Client: What is the target, and where does the binder sit?

Consultant: It is an immunity protein 43 domain-containing protein from Pseudomonas, possibly just one domain of it. The site spans strands, loops and a short helix, mixing aromatic and other nonpolar side chains with charges and exposed backbone.

Client: The target sequence is: MGFYVLSQREESGCQAGMLNAALCDKFYEDMDSIEYGDFPWYSEKGRSKNRTPLPEGMVLISKDKYYDFDIRGVSRFFYIVSDEFLDLCFSLSVEVIDSAKIKVLSIKGESISKKNYNVVIFNELDARLDTDPTSTFVEDEGRPIRFKKLVIPHGLGLDLFKYSRMLSGSDSLICSEQFKIKADNFKGVNFFSLDGLIWSSVKRI

The starting 70-residue minibinder is: MVKISRFKGLQLLVSYASKEDKEFVREEMKDAEKYFFIDGNLLIIEIIKPNYTIFYYLTKDGELMKKIER

Predicted complex (target, then binder):
Amino acid sequence: MGFYVLSQREESGCQAGMLNAALCDKFYEDMDSIEYGDFPWYSEKGRSKNRTPLPEGMVLISKDKYYDFDIRGVSRFFYIVSDEFLDLCFSLSVEVIDSAKIKVLSIKGESISKKNYNVVIFNELDARLDTDPTSTFVEDEGRPIRFKKLVIPHGLGLDLFKYSRMLSGSDSLICSEQFKIKADNFKGVNFFSLDGLIWSSVKRI
Amino acid sequence: MVKISRFKGLQLLVSYASKEDKEFVREEMKDAEKYFFIDGNLLIIEIIKPNYTIFYYLTKDGELMKKIER
């Protein structure tokens, strides 16, 4: 029984990389007229034990033509998931801190998907406490910031999860074999075994 | 490479940059003409100065690179 990295797969309606879309508290006709502020549910303050609840009526406003994915990260903390993905989470051992229904709209306010979507916040594990002691990390001032080798401890009991404050793989999720099997028909998702996985370099250009 | 709104660009910067890096980049773009782009897993920030242009490149993994173009 193993664990897998849940990653992106590029296919129709499932863009690889960053989506050309912004998660907003409501629909806006002109995104350039909006000053970015310290929204409580967006901020670092909203991510901890004093978390601000997700508001009603949120919208993902997109310049992409069409979406069909079952999951995509839109920030380090927020994921956009289909109803089917969320239902699977609730049917298994997945710690969802908060979720809210959203609309996914073009810049003209028109639907660009046949799926119903939700924004989700997952609970975050601590890499020092919630990994097998054989795991190794790159550290910054004693805090793990990247995995060199990730080994999941026996008896963790979770089917989908992520680790706090990791720079490498910051929006990647880890899933159980049971999750992977039940997620077989999801769009835009790949699974990679942890065995022999080389965590990607953060070096670019 | 696709141009994105300032709002989205700032969301990405706050989401993926370290605390020190996002404060540094925000200070450099203060009162400057600036544009934001994405390319795959890459956020690109163009900051126009009187005699040169600064480009920042930020990955989803939090790595930041700076390039100055005359």

How are edits judged?

Consultant: Every structure and effect on binding here is computed, not measured. Each step edits the reference, the best design so far, and is compared with it.

Client: What happens with F7E+E63Q?

Consultant: Predicted binding is weaker, and the variant has no reliable placement. Binder F7, in the first helix, nestles among target A22, C24, M31, I34, Y36 and F39, probably a poor home for a charge. Glutamine also cannot keep E63's salt bridge to target R146.

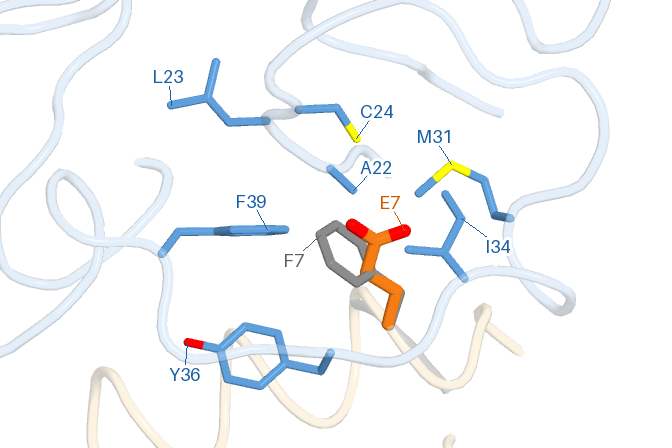
F7E overlaid on the reference pose near target M31, I34 and F39, with the old side chain gray, the new one orange and target residues blue. Only one of the repeated predictions is pictured each time, with dashes for its possible hydrogen bonds; a bond that most other predictions lack is treated as absent in the text.

Client: And V2E+S15A+K60D?

Consultant: These weaken predicted binding and leave the pose uncertain. Binder V2 only grazes the target, while S15 rests against target S75. The likeliest cost is reversing the charge of loop residue K60, which pairs with target D171.

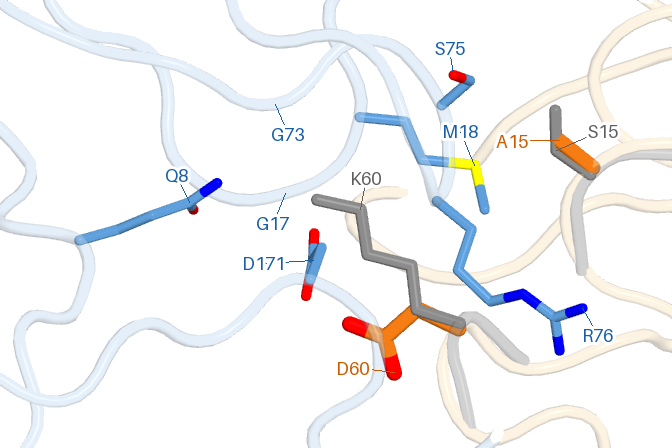
K60D and S15A overlaid on the reference pose near target M18, S75 and D171.

Client: How does S5Y+F7R+K60F fare?

Consultant: Predicted binding comes out weaker, with no dependable pose. Binder S5, beside target M31, grows bulkier, position 7 brings a charge to a nonpolar pocket, and position 60 can no longer form its salt bridge. Any could contribute.

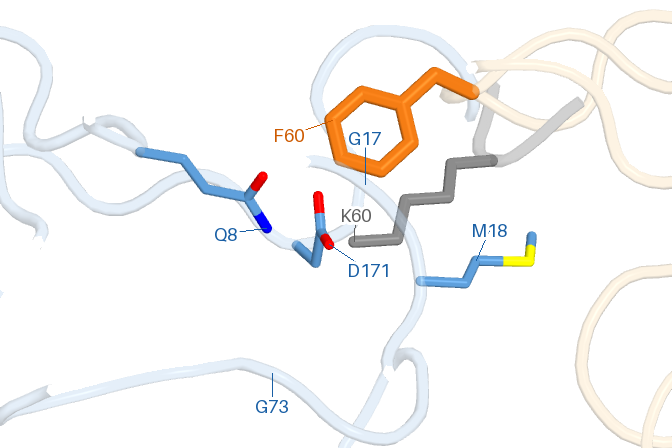
K60F overlaid on the reference pose near target M18 and D171.

Client: What about Y16W+L42Q?

Consultant: The model expects weaker binding and cannot settle on a placement. Binder Y16 fits against target M18, S75 and R76, where tryptophan may be too large. L42 hardly reaches the target, but glutamine might unsettle the binder's strand.

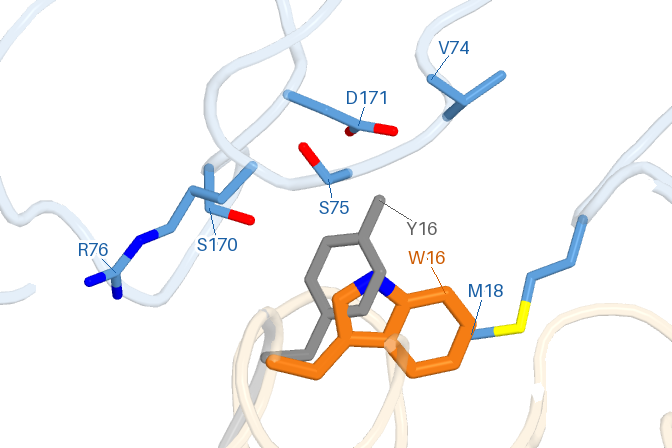
Y16W overlaid on the reference pose near target M18, S75 and R76.

Client: And F7W+Y57F?

Consultant: Weaker binding is predicted, with the docking in doubt. Tryptophan may crowd the pocket that holds binder F7, though Y57, a strand residue skimming target R204, also loses its hydroxyl.

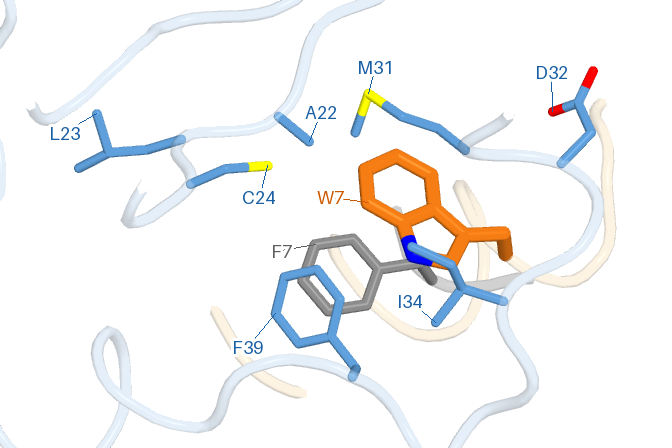
F7W with target A22, C24, M31, I34 and F39.

Client: What does V2L+S5E+K66S do?

Consultant: It weakens predicted binding, and no clear pose emerges. Binder S5 touches target M31, while V2 and K66 merely brush target N20 and R204. Such light contacts do not explain the result.

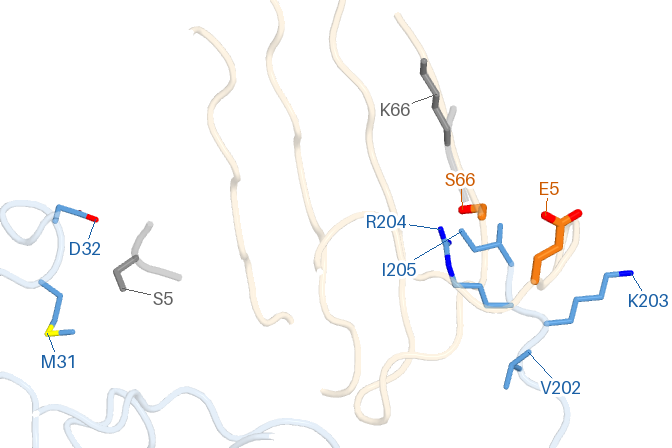
S5E and K66S overlaid on the reference pose near target M31, D32 and R204.

Client: How about R6E+K8R+I38Y?

Consultant: Predicted binding is weaker and the placement unreliable. Binder R6 hydrogen-bonds with target D32, which glutamate might repel. Tyrosine may be too bulky where I38 meets target M18 and N20. K8, bonded to target A21's backbone, changes more conservatively.

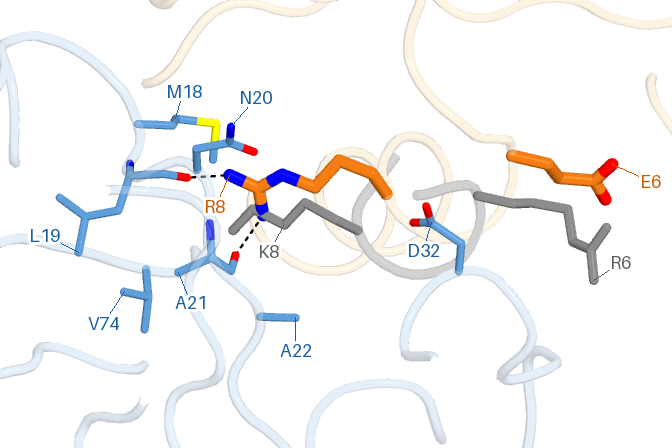
K8R and R6E with target A21, A22 and D32.

Client: And F7Y+L58T?

Consultant: The pair gives weaker predicted binding, without a trustworthy pose. Binder position 7 adds a hydroxyl in its pocket. L58 has no lasting target contact, so threonine could act through the binder's fold, but the effects cannot be separated.

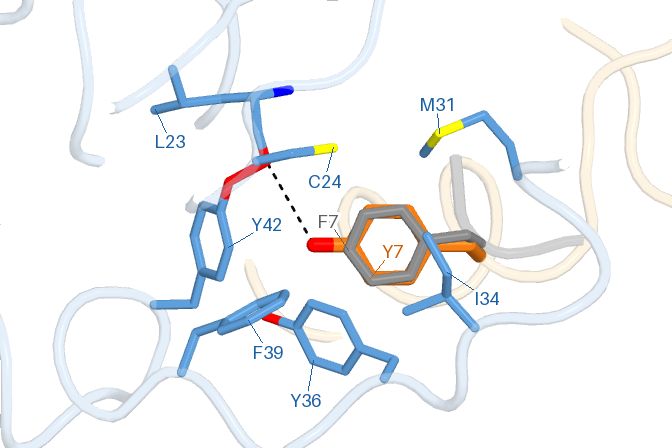
F7Y with target L23, M31, I34 and F39.

Client: What about F7Y+N41D+D61G?

Consultant: Predicted binding is stronger, and this becomes the reference. Binder Y7 keeps the pocket contacts and adds a hydrogen bond to target L23's backbone. Loop position 41, formerly just skirting the target, bonds to target S170, while G61 gives up D61's hold on target S168, G169 and V202. Since F7Y also appears in the previous step, its companions seem to matter.

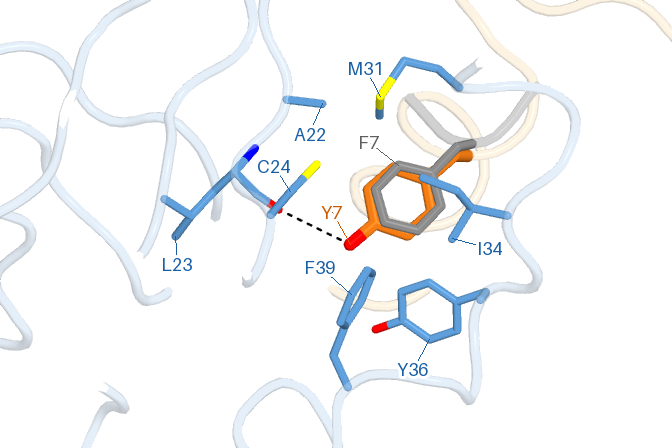
F7Y with target A22, L23, I34 and F39.

Client: How does S15A+A17S+I38Y turn out?

Consultant: Far weaker binding is predicted, with no firm placement. Alanine removes the hydroxyl through which binder S15 now bonds to target R76's backbone, and tyrosine may again crowd target M18 and N20. A17 bonds to target R165 through its own backbone, which serine could retain.

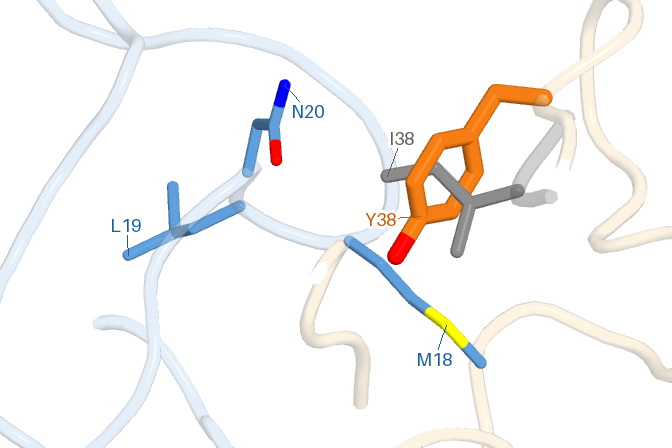
I38Y overlaid on the reference pose near target M18, L19 and N20.

Client: And K8R+L10F+R26L?

Consultant: These strengthen predicted binding and carry forward. Binder R8 keeps lysine's bonds to the backbone of target A21 and V74 and adds L19, plausibly because arginine has more hydrogen-bond donors. F10 extends leucine's contact with target Y36 to F39. Position 26, in the second helix and previously without a stable contact, now leans on target Y36 too. The credit cannot be divided.

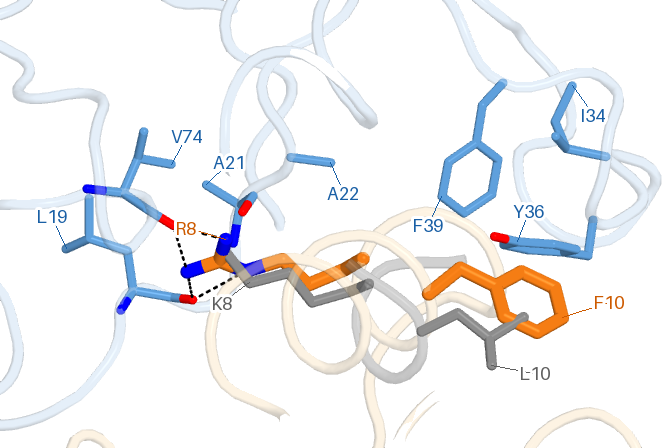
K8R and L10F with target L19, A21, Y36, F39 and V74.

Client: What follows from S5V+R6V+R8F?

Consultant: Predicted binding becomes much weaker and the pose unclear. Phenylalanine cannot make binder R8's side-chain hydrogen bonds, and valine cannot keep R6's salt bridge to target E35. S5, next to target M31, also turns nonpolar.

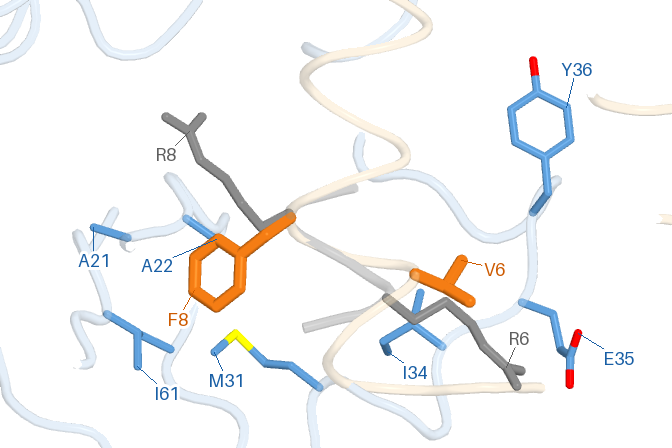
R8F and R6V overlaid on the reference pose near target A21, A22 and E35.

Client: And D41L+K60N?

Consultant: The prediction is weaker binding. Binder L41 keeps contact with target G17 and adds S170, while N60 trades lysine's contact with target M18 for a bond to G169's backbone. Elsewhere, binder Y7 loses its bond to target L23 and S15 its contact with target S75, so the gains apparently fail to cover the losses.

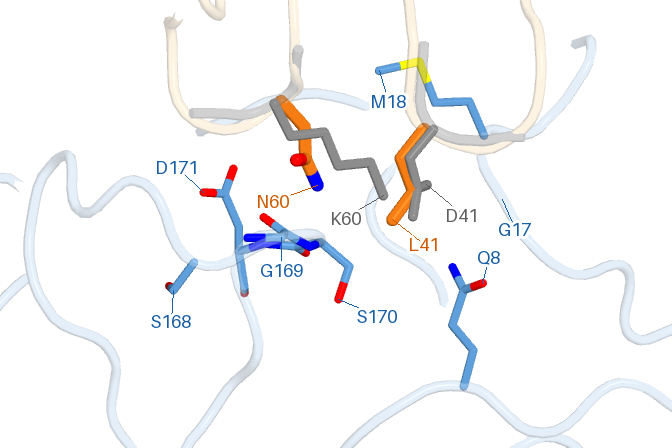
K60N and D41L with target G17, M18, G169 and S170.

Client: What about R8N+V14Q+S18E?

Consultant: Predicted binding is far weaker, with no convincing pose. Asparagine is probably too short to span binder R8's backbone partners, and glutamine puts a polar group where V14 meets target Y36. S18 lies only at the fringe, near target R47 and R165.

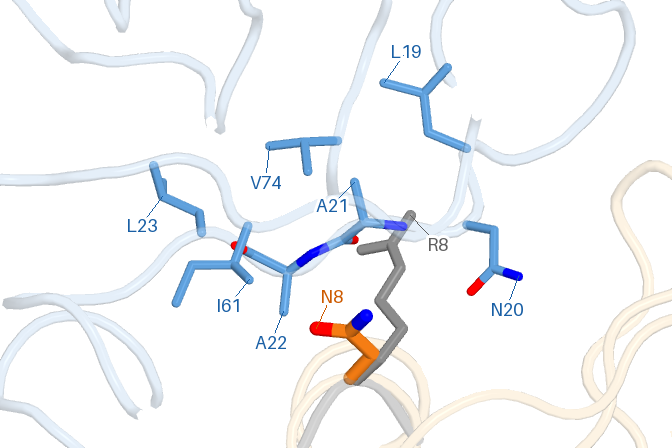
R8N overlaid on the reference pose near target L19, A21 and V74.

Client: How does Q11E+K22E do?

Consultant: It makes predicted binding stronger and becomes the reference. Binder K22 sits close to the equally positive target R47, whereas E22 forms a salt bridge with it and hydrogen-bonds to target Y36. E11 keeps glutamine's bond to target L23's backbone and adds contact with target A22. The charge reversal is the likelier cause, though it is not isolated.

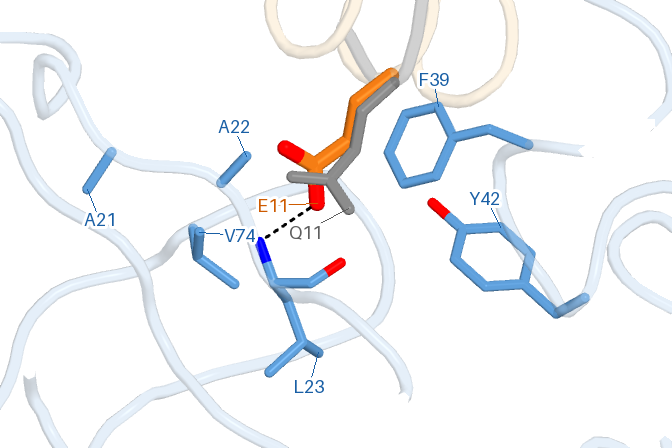
Q11E with target A22, L23 and Y42.

Client: And A17D+D41N+K60M?

Consultant: Much weaker binding is expected, and the placement is doubtful. Methionine cannot reproduce binder K60's salt bridge to target D171 or its bond to S170's backbone. A17, now bonded through its backbone to target R47, gains a charge, while D41 has little contact to lose.

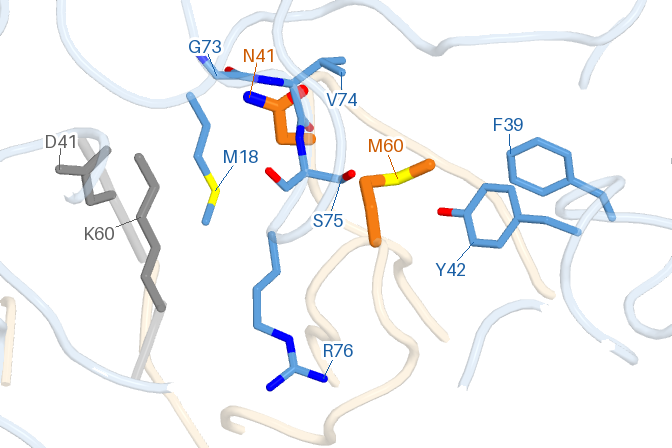
K60M and D41N overlaid on the reference pose near target M18, S75 and R76.

Client: What happens with F10D+Y16M+I38A?

Consultant: Predicted binding turns far weaker, with no settled pose. The binder loses F10's ring against target Y36, Y16's ring and hydroxyl by target S75 and R76, and I38's bulk against target M18. Together these probably strip away too much packing.

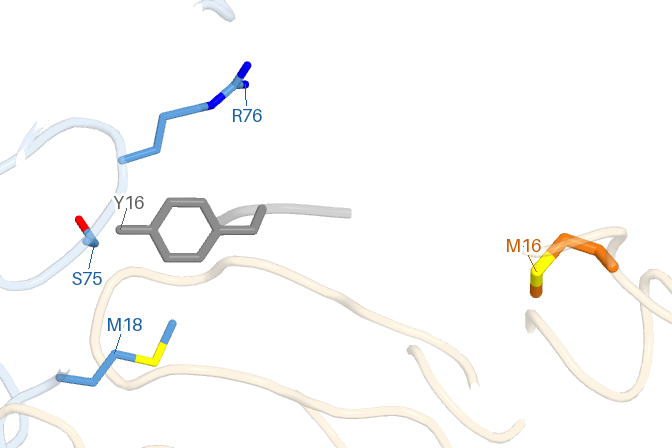
Y16M overlaid on the reference pose near target M18, S75 and R76.

Client: And Y7V+S15V+L26M?

Consultant: The model gives much weaker binding and no reliable arrangement. Valine likely underfills binder Y7's pocket, and at position 15 it lacks the hydroxyl that bonds to target R76. Swapping leucine for methionine beside target Y36 looks milder.

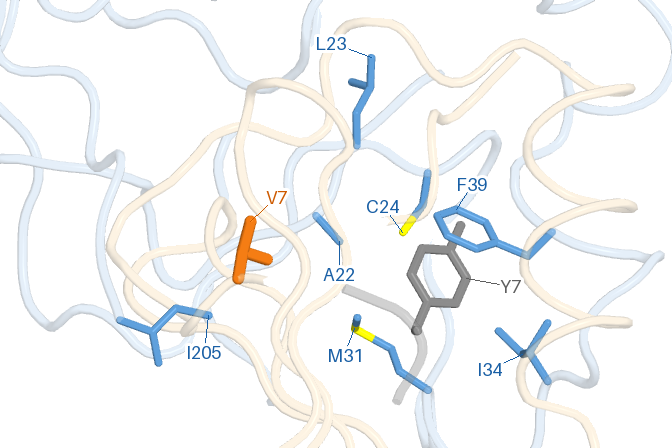
Y7V overlaid on the reference pose near target C24, M31, I34 and F39.

Client: Which design is best overall?

Consultant: The one carrying F7Y+K8R+L10F+Q11E+K22E+R26L+N41D+D61G. Its predicted binding is far stronger than the start's, and its interface is modelled with confidence.

Its sequence is: MVKISRYRGFELLVSYASKEDEEFVLEEMKDAEKYFFIDGDLLIIEIIKPNYTIFYYLTKGGELMKKIER

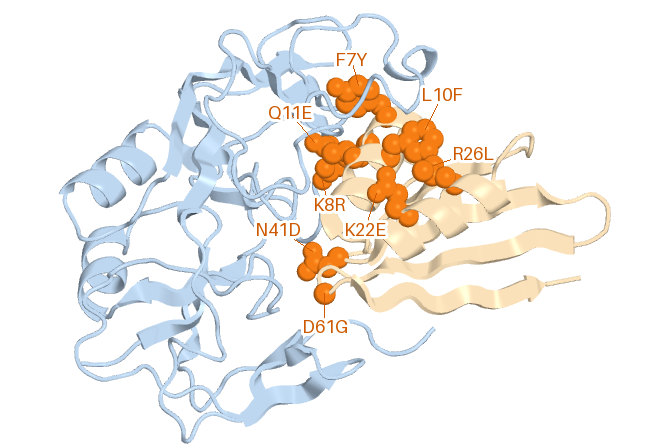
The whole final complex, with the target pale blue, the binder pale orange and side chains that differ from the start as orange spheres.

Client: So what does this target want from a binder?

Consultant: Edits come in groups, so each preference is an inference, but the predictions favor an interface carried by the binder's first helix. They favor tyrosine or phenylalanine at 7 for the pocket around target M31, I34 and F39, and a long hydrogen-bond donor such as arginine at 8 for the target's exposed backbone. Nonpolar binder residues at 10, 14 and 26 cover target Y36, S15 and Y16 offer hydroxyls near target S75 and R76, and I38 fits against target M18.

Around that core, they favor complementary charges: binder E22 with target R47, binder K60 with target D171, and binder E63 with target R146. They argue against a charged, small or oversized residue at 7, tyrosine at 38, and giving up the hydroxyl at 15 or the lysine at 60.